The starting design is a 122-residue nanobody modelled against a thiamine-binding protein domain-containing protein, with its CDR3 loop lying across the target's strands, a helix and an adjoining loop. All effects on binding are read from predicted complexes and their computed interface quality, so neither structures nor outcomes are measured.

Target sequence, possibly one domain of the protein: MNISAELSFYPFTDDFKPPVRDVIKHLEQQPGVDVRPNRISTQVFGSFDDVTAAIDATMRWSFERYDSCVFVTKIMNGDRSPKD

Starting nanobody: EVQLVESGGGLVQPGGSLTLSCAASGSISSFNLMAWYRQAPGKKRELVAGILSDGLARYMDSVKGRFTISRDNAKNSVYLQMNSLRAEDTAVYYCAAIYWHAAGLDDDDDYWGQGTLVTVSS

In silico complex, binder last:
């Protein structure tokens, strides 16, 4: 089944911009997902298995690198990707 | 398009207290992260405290238990209550409003105030 997610990452660091960029790049490298960053969140589309694996991998990768950070995630059923 | 104005800085003795205020010219509800940073002479700018729109707050280790960040979205304001002040807290304090995801795209979506000077000296 296809799902849609909205992911926001909040690093509590002196210089937050490199961690945000790195997290988005890492998420974009995960297999099987369509990643669409915007001004307020990063949208992620794909199969249930691919989206959940991508989010899990990205959270684990981030927590290994950043002492104080927060992910906020919303998940909904179906493919809600923008169709141009 | 949002202007941030800090106030409440000044000269205070060690052990004293100050409340910093940050007033925004527009709605802050769209900024998921509001923060206070500080920069002492000759040092790089450092994060003091941050607060998310739901009230979740984080602090640098050296200020935990002494400083409290709060936000009032209805008044478009963020506050930093500073207690038990020390000489090492002397710095210019900046309020910041941050769009997380724009930093990944085009780099100009965080807003900073002009700063308010806090001097802790006997």
């Amino acid at each position: 089944m296809n799902i849609s997610a909205e992911l926001s990452f909040y690093p509590f660091t002196d210089d937050f911009k490199p961690p945000v960029r790195d997290v988005i790049k890492h998420l974009e490298q995960q297999p099987g997902v369509d990643v669409r960053p915007n001004r307020i969140s990063t949208q992620v589309f794909g199969s249930f298995d691919d989206v959940t694996a991508a989010i899990d991998a990205t959270m684990r990768w981030s927590f290994e690198r950043y002492d104080s950070c927060v992910f906020v995630t919303k998940i909904m059923n179906g493919d809600r990707s923008p169709k141009d | 398009e949002v202007q941030l104005v800090e106030s409440g800085g000044g000269l205070v003795q060690p052990g004293g207290s100050l409340t910093l205020s940050c007033a925004a010219s527009g709605s802050i509800s769209s900024f998921n992260l509001m923060a206070w940073y500080r920069q002492a002479p000759g040092k790089k700018r450092e994060l003091v405290a941050g607060i998310l729109s739901d009230g979740l707050a984080r602090y640098m280790d050296s200020v935990k238990g002494r400083f409290t960040i709060s936000r009032d979205n209805a008044k478009n304001s963020v506050y930093l209550q500073m207690n038990s002040l020390r000489a090492e807290d002397t710095a210019v304090y900046y309020c910041a409003a941050i769009y997380w995801h724009a930093a990944g795209l085009d780099d100009d979506d965080d807003y900073w105030g002009q700063g308010t000077l806090v001097t802790v000296s006997s």

Numbering is sequential along each chain, not an antibody scheme, and every swap is in the binder. In CDR3, W100 rests against target S8, F9, Y10, V20 and I24, while H101 lies along target R39, I40 and S41. D109 and D110 form salt bridges with target R39 and K17, respectively. CDR1 and CDR2 cover target Y10, F12 and V70, and framework residues Y37 and L47 meet the target loop from F12 to D14.

Variant 1 swaps N to I at position 32, L to Y at position 105 and D to A at position 109. N32 hydrogen-bonds to target Y10, L105 rests on target P37 and N38, and D109 pairs with target R39. The variant underperforms the starting design by a wide margin in silico. It has no reliable pose, so lost polar contacts and added bulk are only candidate causes.

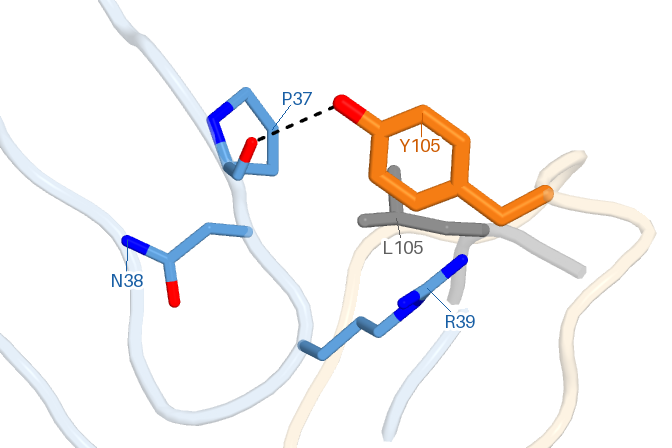
L to Y at binder position 105 near target P37, N38 and R39, with the old side chain gray, the new one orange and target residues blue. Here and below, any dashes link polar atoms that lie close in one sampled model; the text goes by what most predictions agree on, which may be fewer bonds.

Variant 2 changes R to L at position 58, which touches target F12, and H to P at position 101, which hydrogen-bonds to target T42. In silico it underperforms the running best, still the starting design. Its placement is uncertain, but proline cannot make the histidine's hydrogen bond, which may contribute.

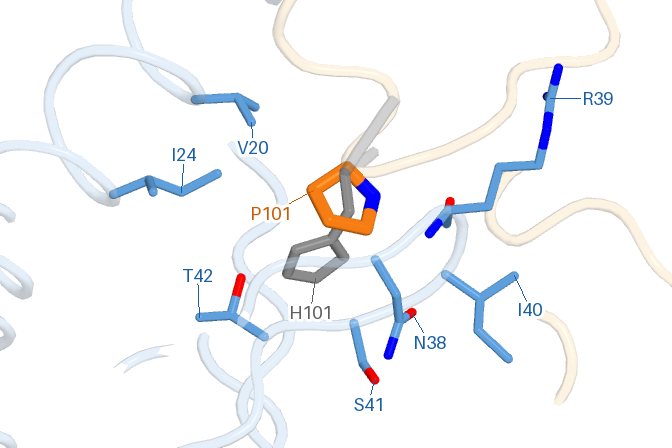
H to P at position 101, with target R39, I40, S41 and T42.

In variant 3, the swaps are G to D at position 50, which grazes target F12, and L to N at position 105, which sits on target P37 and N38. It underperforms heavily in silico, and no dependable pose emerges. A charge beside an aromatic ring and the loss of leucine's nonpolar surface could both be costly.

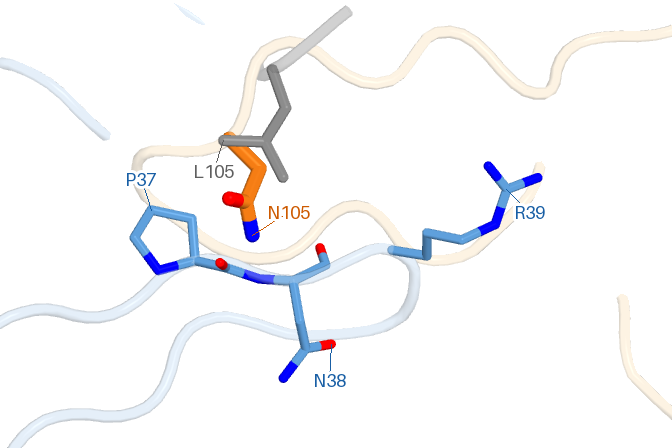
L to N at position 105, overlaid on the earlier design's pose, with target P37, N38 and R39.

Variant 4 swaps I to L at position 98 and W to P at position 100. I98 contacts target F16, and W100 spans the target's strand and helix while hydrogen-bonding to the backbone of target F9. This pair outperforms the starting design in silico, and both swaps are carried forward. L98 stays on target F16, P100 meets target Y10 and F16, and H101 gains target S8 and V20, formerly touched by the tryptophan. A smaller, stiffer residue may let the histidine settle in, although neither swap is tested alone.

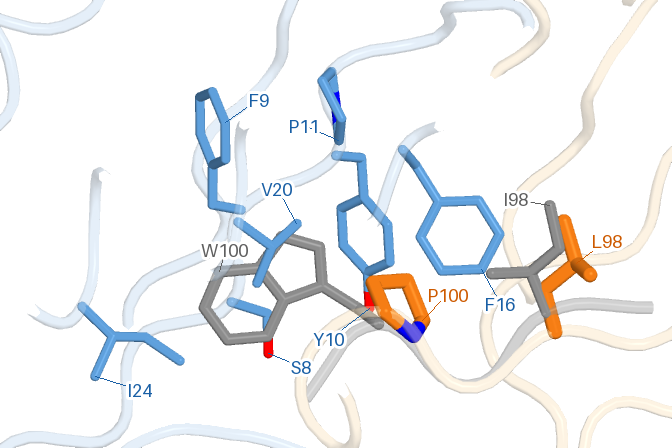
W to P at position 100 and I to L at position 98, with target S8, Y10, F16 and V20.

Variant 5 changes R to M at position 58, against target F12, and P to R at position 100, against target Y10 and F16. The result underperforms the running best in silico. M58 keeps its contact and R100 hydrogen-bonds to target S8 and the I40 backbone, but the pose shifts and H101 loses target S8 and its bond to the target F9 backbone. Arginine may compete with the histidine for space.

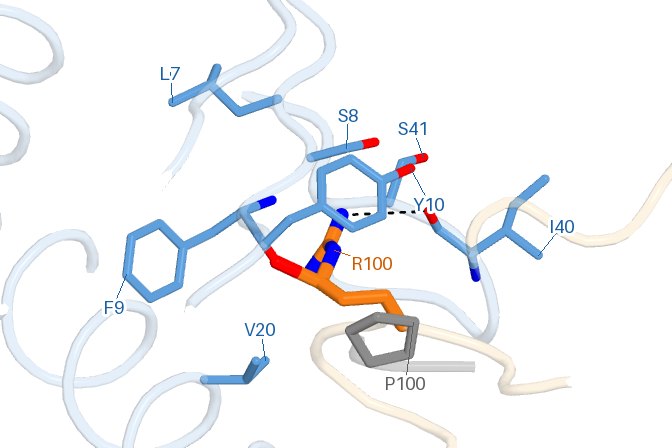
P to R at position 100, with target S8, Y10, V20 and I40.

Variant 6 combines L to I at position 98 with Y to G at position 99, where the old residues touch target F16 and R39, respectively. In silico, the combination underperforms. I98 still reaches target F16, but G99 has no lasting contact, and H101 again loses target S8 and F9. Glycine plausibly loosens the loop that presents the histidine.

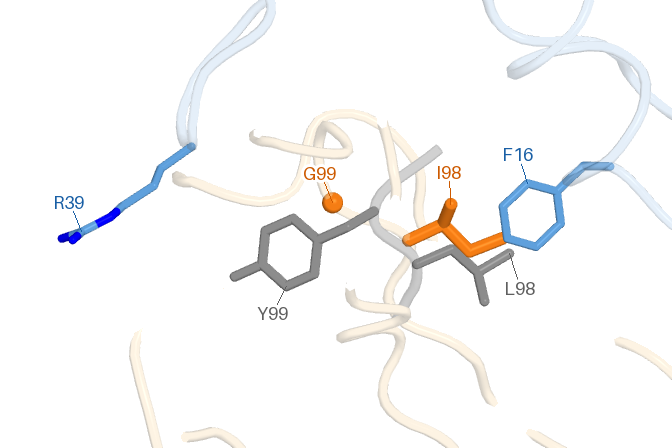
L to I at position 98 and Y to G at position 99, with target F16 and R39.

Variant 7 swaps H to P at position 101 and A to P at position 102. H101 touches target S8, V20, I40 and S41 and hydrogen-bonds to target T42 and the F9 backbone, while A102 lies against target R39. It underperforms severely in silico and cannot be placed with confidence. The resulting run of prolines removes the histidine's bonding groups and may distort the loop.

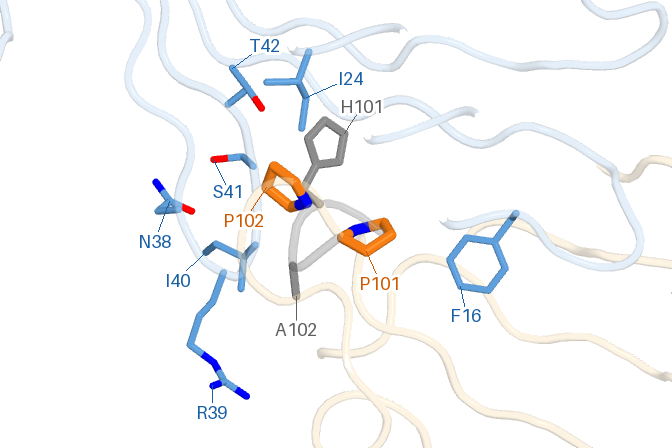
H to P at position 101 and A to P at position 102, with target R39, I40, S41 and T42.

Variant 8 changes N to M at position 32 and D to Y at position 109. N32 hydrogen-bonds to target Y10, and D109 forms a salt bridge with target R39. The variant outperforms the running best in silico and replaces it. M32 only brushes target Y10, while Y109 lies against target R39 and hydrogen-bonds to it. Binder F31 gains a backbone hydrogen bond to target Y10 and contact with target I40, and binder Y37 bonds to the target T13 backbone. The benefit may therefore be partly indirect.

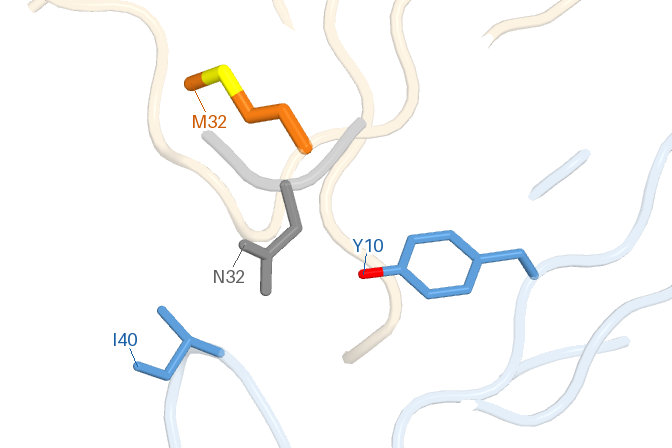
N to M at position 32, with target Y10 and I40.

Variant 9 carries H to P at position 101, A to L at position 103 and D to M at position 110. H101 bonds to target T42, A103 now has no persistent partner, and D110 pairs with target K17. It greatly underperforms in silico, with no trustworthy pose. Removing a hydrogen bond and a salt bridge together is a plausible cause.

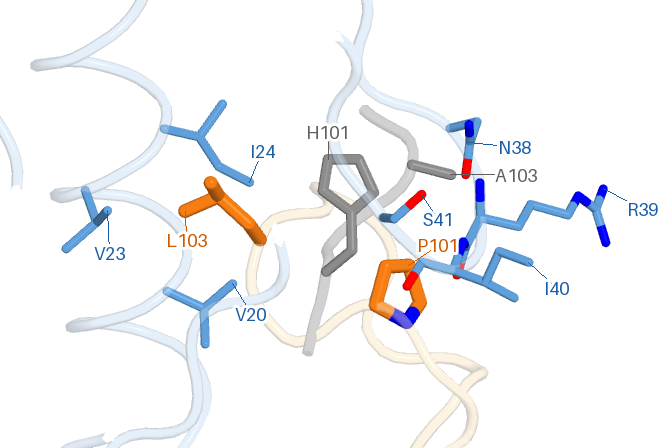
A to L at position 103 and H to P at position 101, overlaid on the earlier design's pose, with target V20, I24, R39 and I40.

Variant 10 swaps L to M at position 52, A to T at position 103 and Y to E at position 109. L52 touches target Y10 and V70, A103 lacks a stable contact, and Y109 engages target R39. In silico this set underperforms by a large margin. Glutamate could in principle pair with that arginine, but the pose is unresolved and the cause remains open.

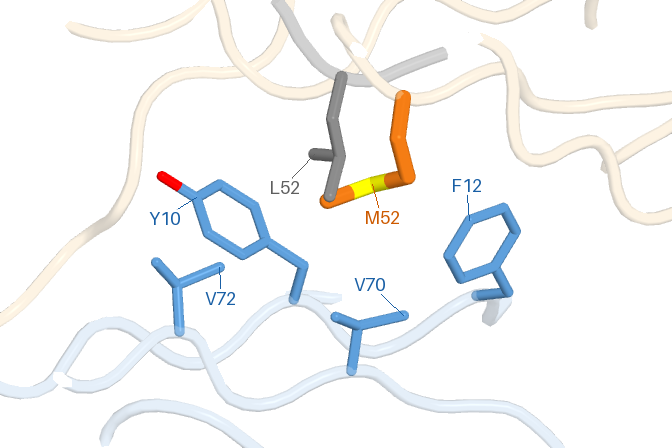
L to M at position 52, with target Y10, F12, V70 and V72.

Variant 11 changes R to I at position 58, on target F12, and D to F at position 107, which forms a salt bridge with target R39. It underperforms sharply in silico and finds no settled placement. Both swaps trade charge for hydrophobic bulk, and losing the acid near target R39 may matter.

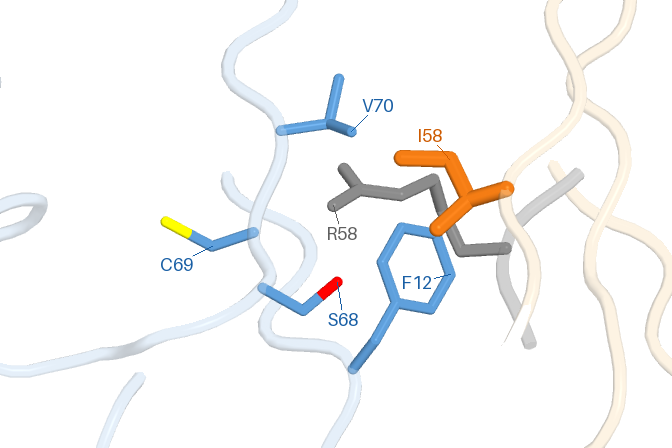
R to I at position 58, with target F12, S68 and V70.

Variant 12 pairs R to L at position 58 with Y to R at position 99. R58 contacts target F12, while Y99 rests on target I40 and bonds through its backbone to target K17. The pair strongly underperforms in silico. L58 keeps target F12, but R99 only skims target R39, and binder F31 loses its bond to target Y10 and its contact with target I40. A positive charge probably suits this basic patch poorly.

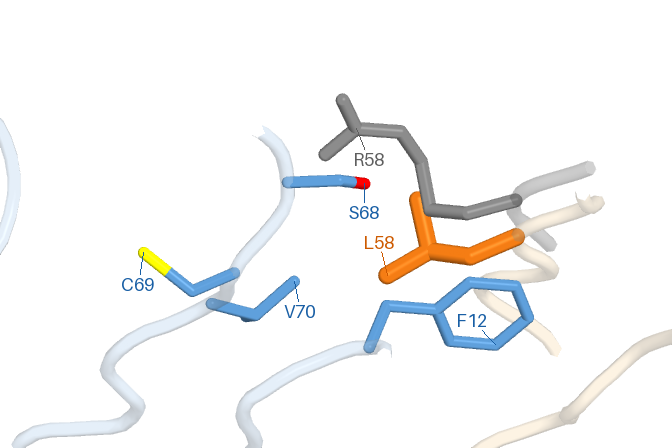
R to L at position 58, with target F12, S68 and V70.

Variant 13 swaps L to F at position 52, H to R at position 101 and Y to N at position 109. L52 covers target Y10 and V70, H101 meets target I24 and R39 through T42, and Y109 bonds to target R39. In silico, it falls far short, underperforming the running best with no reliable pose. The larger side chains at 52 and 101 may not fit.

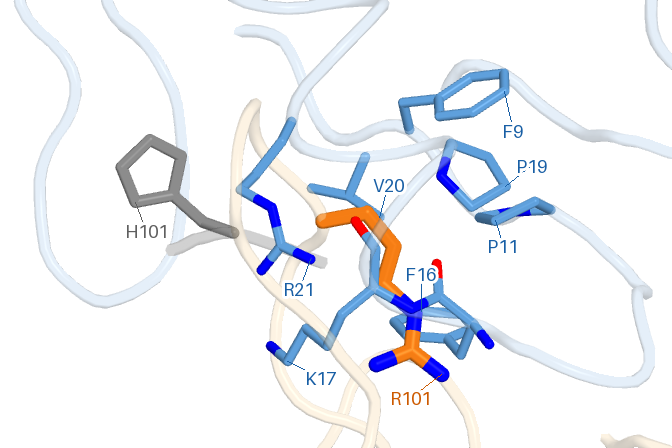
H to R at position 101, overlaid on the earlier design's pose, with target F9, F16, K17 and V20.

Variant 14 changes P to V at position 100, H to P at position 101 and Y to D at position 109. P100 touches target S8 and Y10, H101 bonds to target T42, and Y109 bonds to target R39. This variant underperforms in silico. V100 meets target Y10 and F16, P101 meets target Y10 and I40, and D109 restores the salt bridge to target R39. Proline at 101 can thus be accommodated here, but apparently without making up for the histidine's contacts.

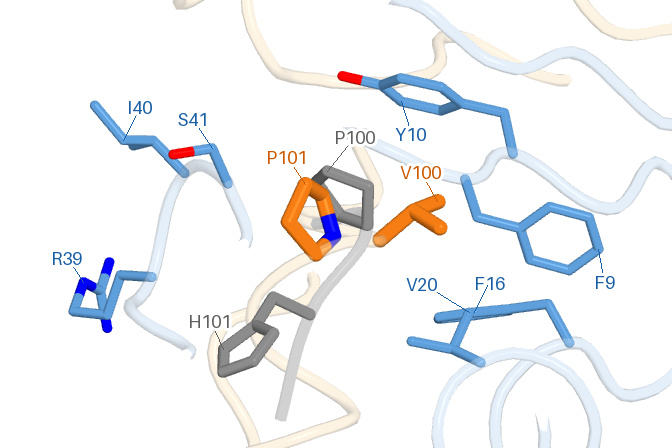
H to P at position 101 and P to V at position 100, with target Y10, F16 and I40.

Variant 15 swaps L to I at position 98, on target F16, and Y to D at position 109, on target R39. It performs about level with the running best in silico and is not carried forward. I98 keeps target F16, and D109 forms a salt bridge with target R39. Both positions seem to accept either residue, which suggests, without proving it, that P100 and M32 matter more to the earlier gains.

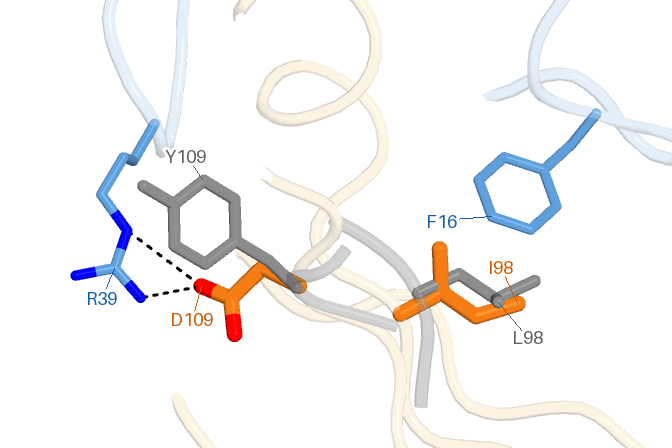
Y to D at position 109 and L to I at position 98, with target F16 and R39.

Variant 16 carries L to V at position 52, R to Q at position 58 and D to E at position 110. L52 touches target Y10 and V70, R58 touches target F12, and D110 pairs with target K17. In silico it outperforms the running best, and all three swaps are kept. V52 retains only target Y10, Q58 holds target F12 and adds a hydrogen bond to target S68, and E110 preserves the salt bridge. The backbone of binder D108 also bonds to target R39. The added hydrogen bonds may explain the gain, though no swap is isolated.

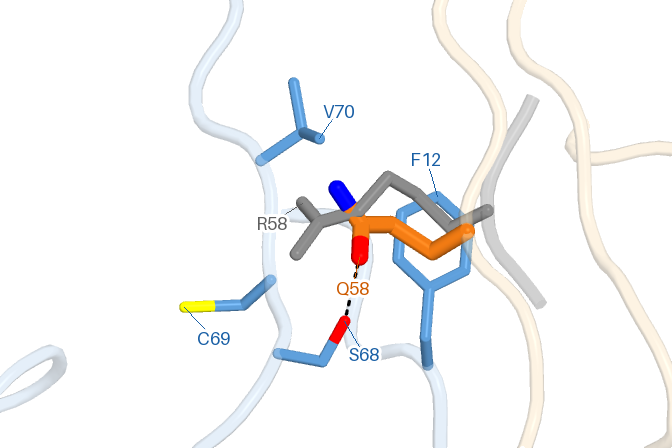
R to Q at position 58, with target F12, S68 and V70.

Variant 17 changes L to F at position 56, which lightly touches target F12 and V70, and L to F at position 98, which rests on target F16. It underperforms the new running best by far in silico. F56 makes no consistent contact, F98 stays on target F16, and binder D108 loses its backbone bond to target R39. The rings seem to add bulk without finding new partners.

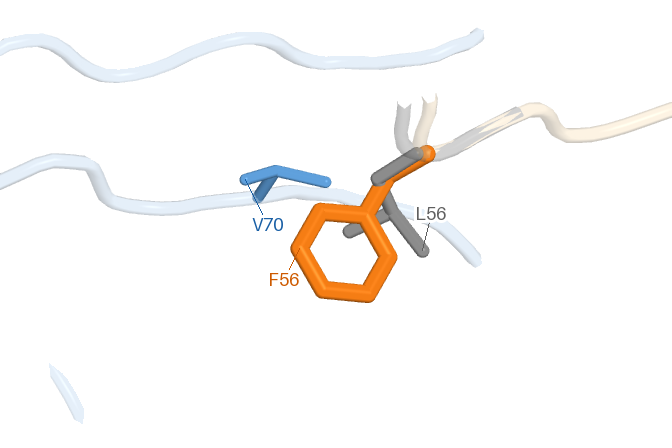
L to F at position 56, with target V70.

Variant 18 swaps S to V at position 30, at the edge of target Y10, and Y to D at position 99, against target I40. The pair underperforms steeply in silico. V30 has no stable partner and D99 only grazes target F16. H101 gains bonds to target S8 and the I40 backbone but loses target I24 and the F9 backbone, while binder F31 leaves target E6. Removing the tyrosine may unsettle its neighbors.

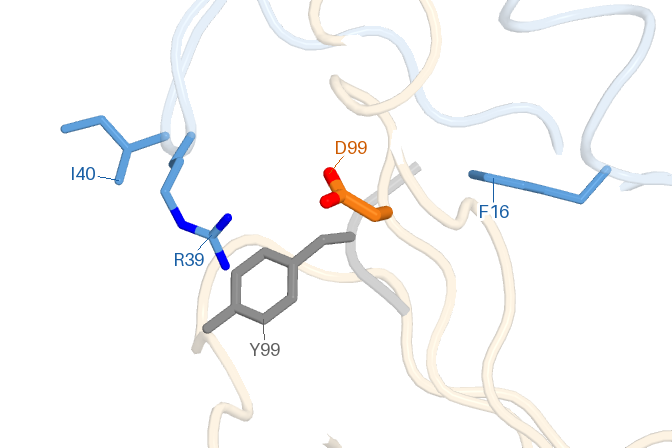
Y to D at position 99, with target F16, R39 and I40.

Variant 19 changes Y to I at position 99, on target I40, and D to G at position 106, which forms a salt bridge with target R21. In silico, it underperforms by a wide margin. I99 still touches target I40, but G106 has no lasting contact, and binder F31, A102 and A103 lose target E6, R39 and V20, respectively. The missing ring, the lost charge pair or a more flexible loop could each contribute.

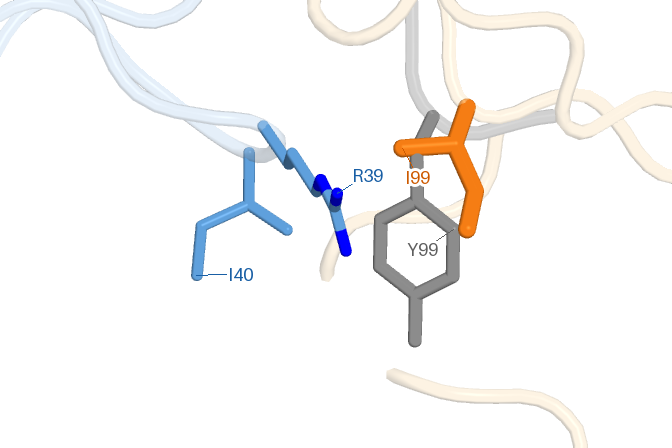
Y to I at position 99, with target R39 and I40.

The overall best is variant 16, which far outperforms the starting design in silico and has a confidently predicted interface. It differs from the start by M32, V52, Q58, L98, P100, Y109 and E110.

Final sequence: EVQLVESGGGLVQPGGSLTLSCAASGSISSFMLMAWYRQAPGKKRELVAGIVSDGLAQYMDSVKGRFTISRDNAKNSVYLQMNSLRAEDTAVYYCAALYPHAAGLDDDYEYWGQGTLVTVSS

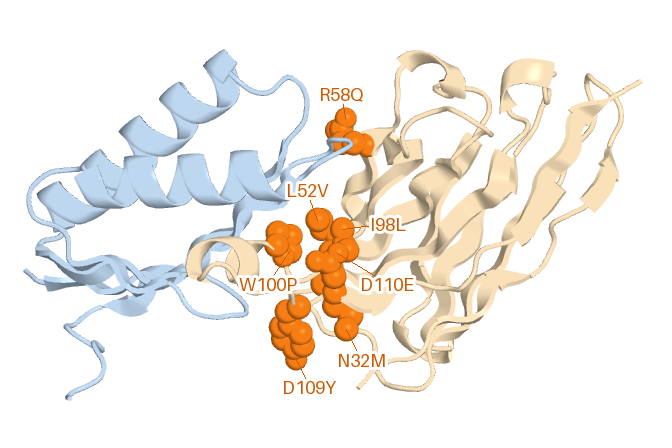
The whole final complex, with the target pale blue, the binder pale orange and side chains that differ from the start as orange spheres.

Because the swaps come in groups, the preferences of single positions are inferences. The predictions favor a CDR3 built around histidine at 101, which touches target S8, I24, I40 and S41 and hydrogen-bonds to target T42 and the F9 backbone. Beside it they favor a compact proline at 100 against target Y10 and F16, tyrosine at 99 on target I40, and leucine or isoleucine at 98 on target F16. Further along, leucine at 105 covers target P37 through R39. Acids at 106, 107, 108 and 110 complement target R21, R39 and K17, while either tyrosine or aspartate at 109 suits target R39.

Around target Y10 and F12, the predictions favor nonpolar contacts from binder F31, L33, L47 and a modest side chain such as valine at 52, with methionine alongside at 32. Glutamine at 58 both contacts target F12 and bonds to target S68, and binder Y37 and L47 hold target T13 and D14. The predictions disfavor designs that replace H101 or Y99, put arginine at 100, place hydrophobic residues at 58, add phenylalanine at 52, 56 or 98, or strip the acids from 106, 107 or 110.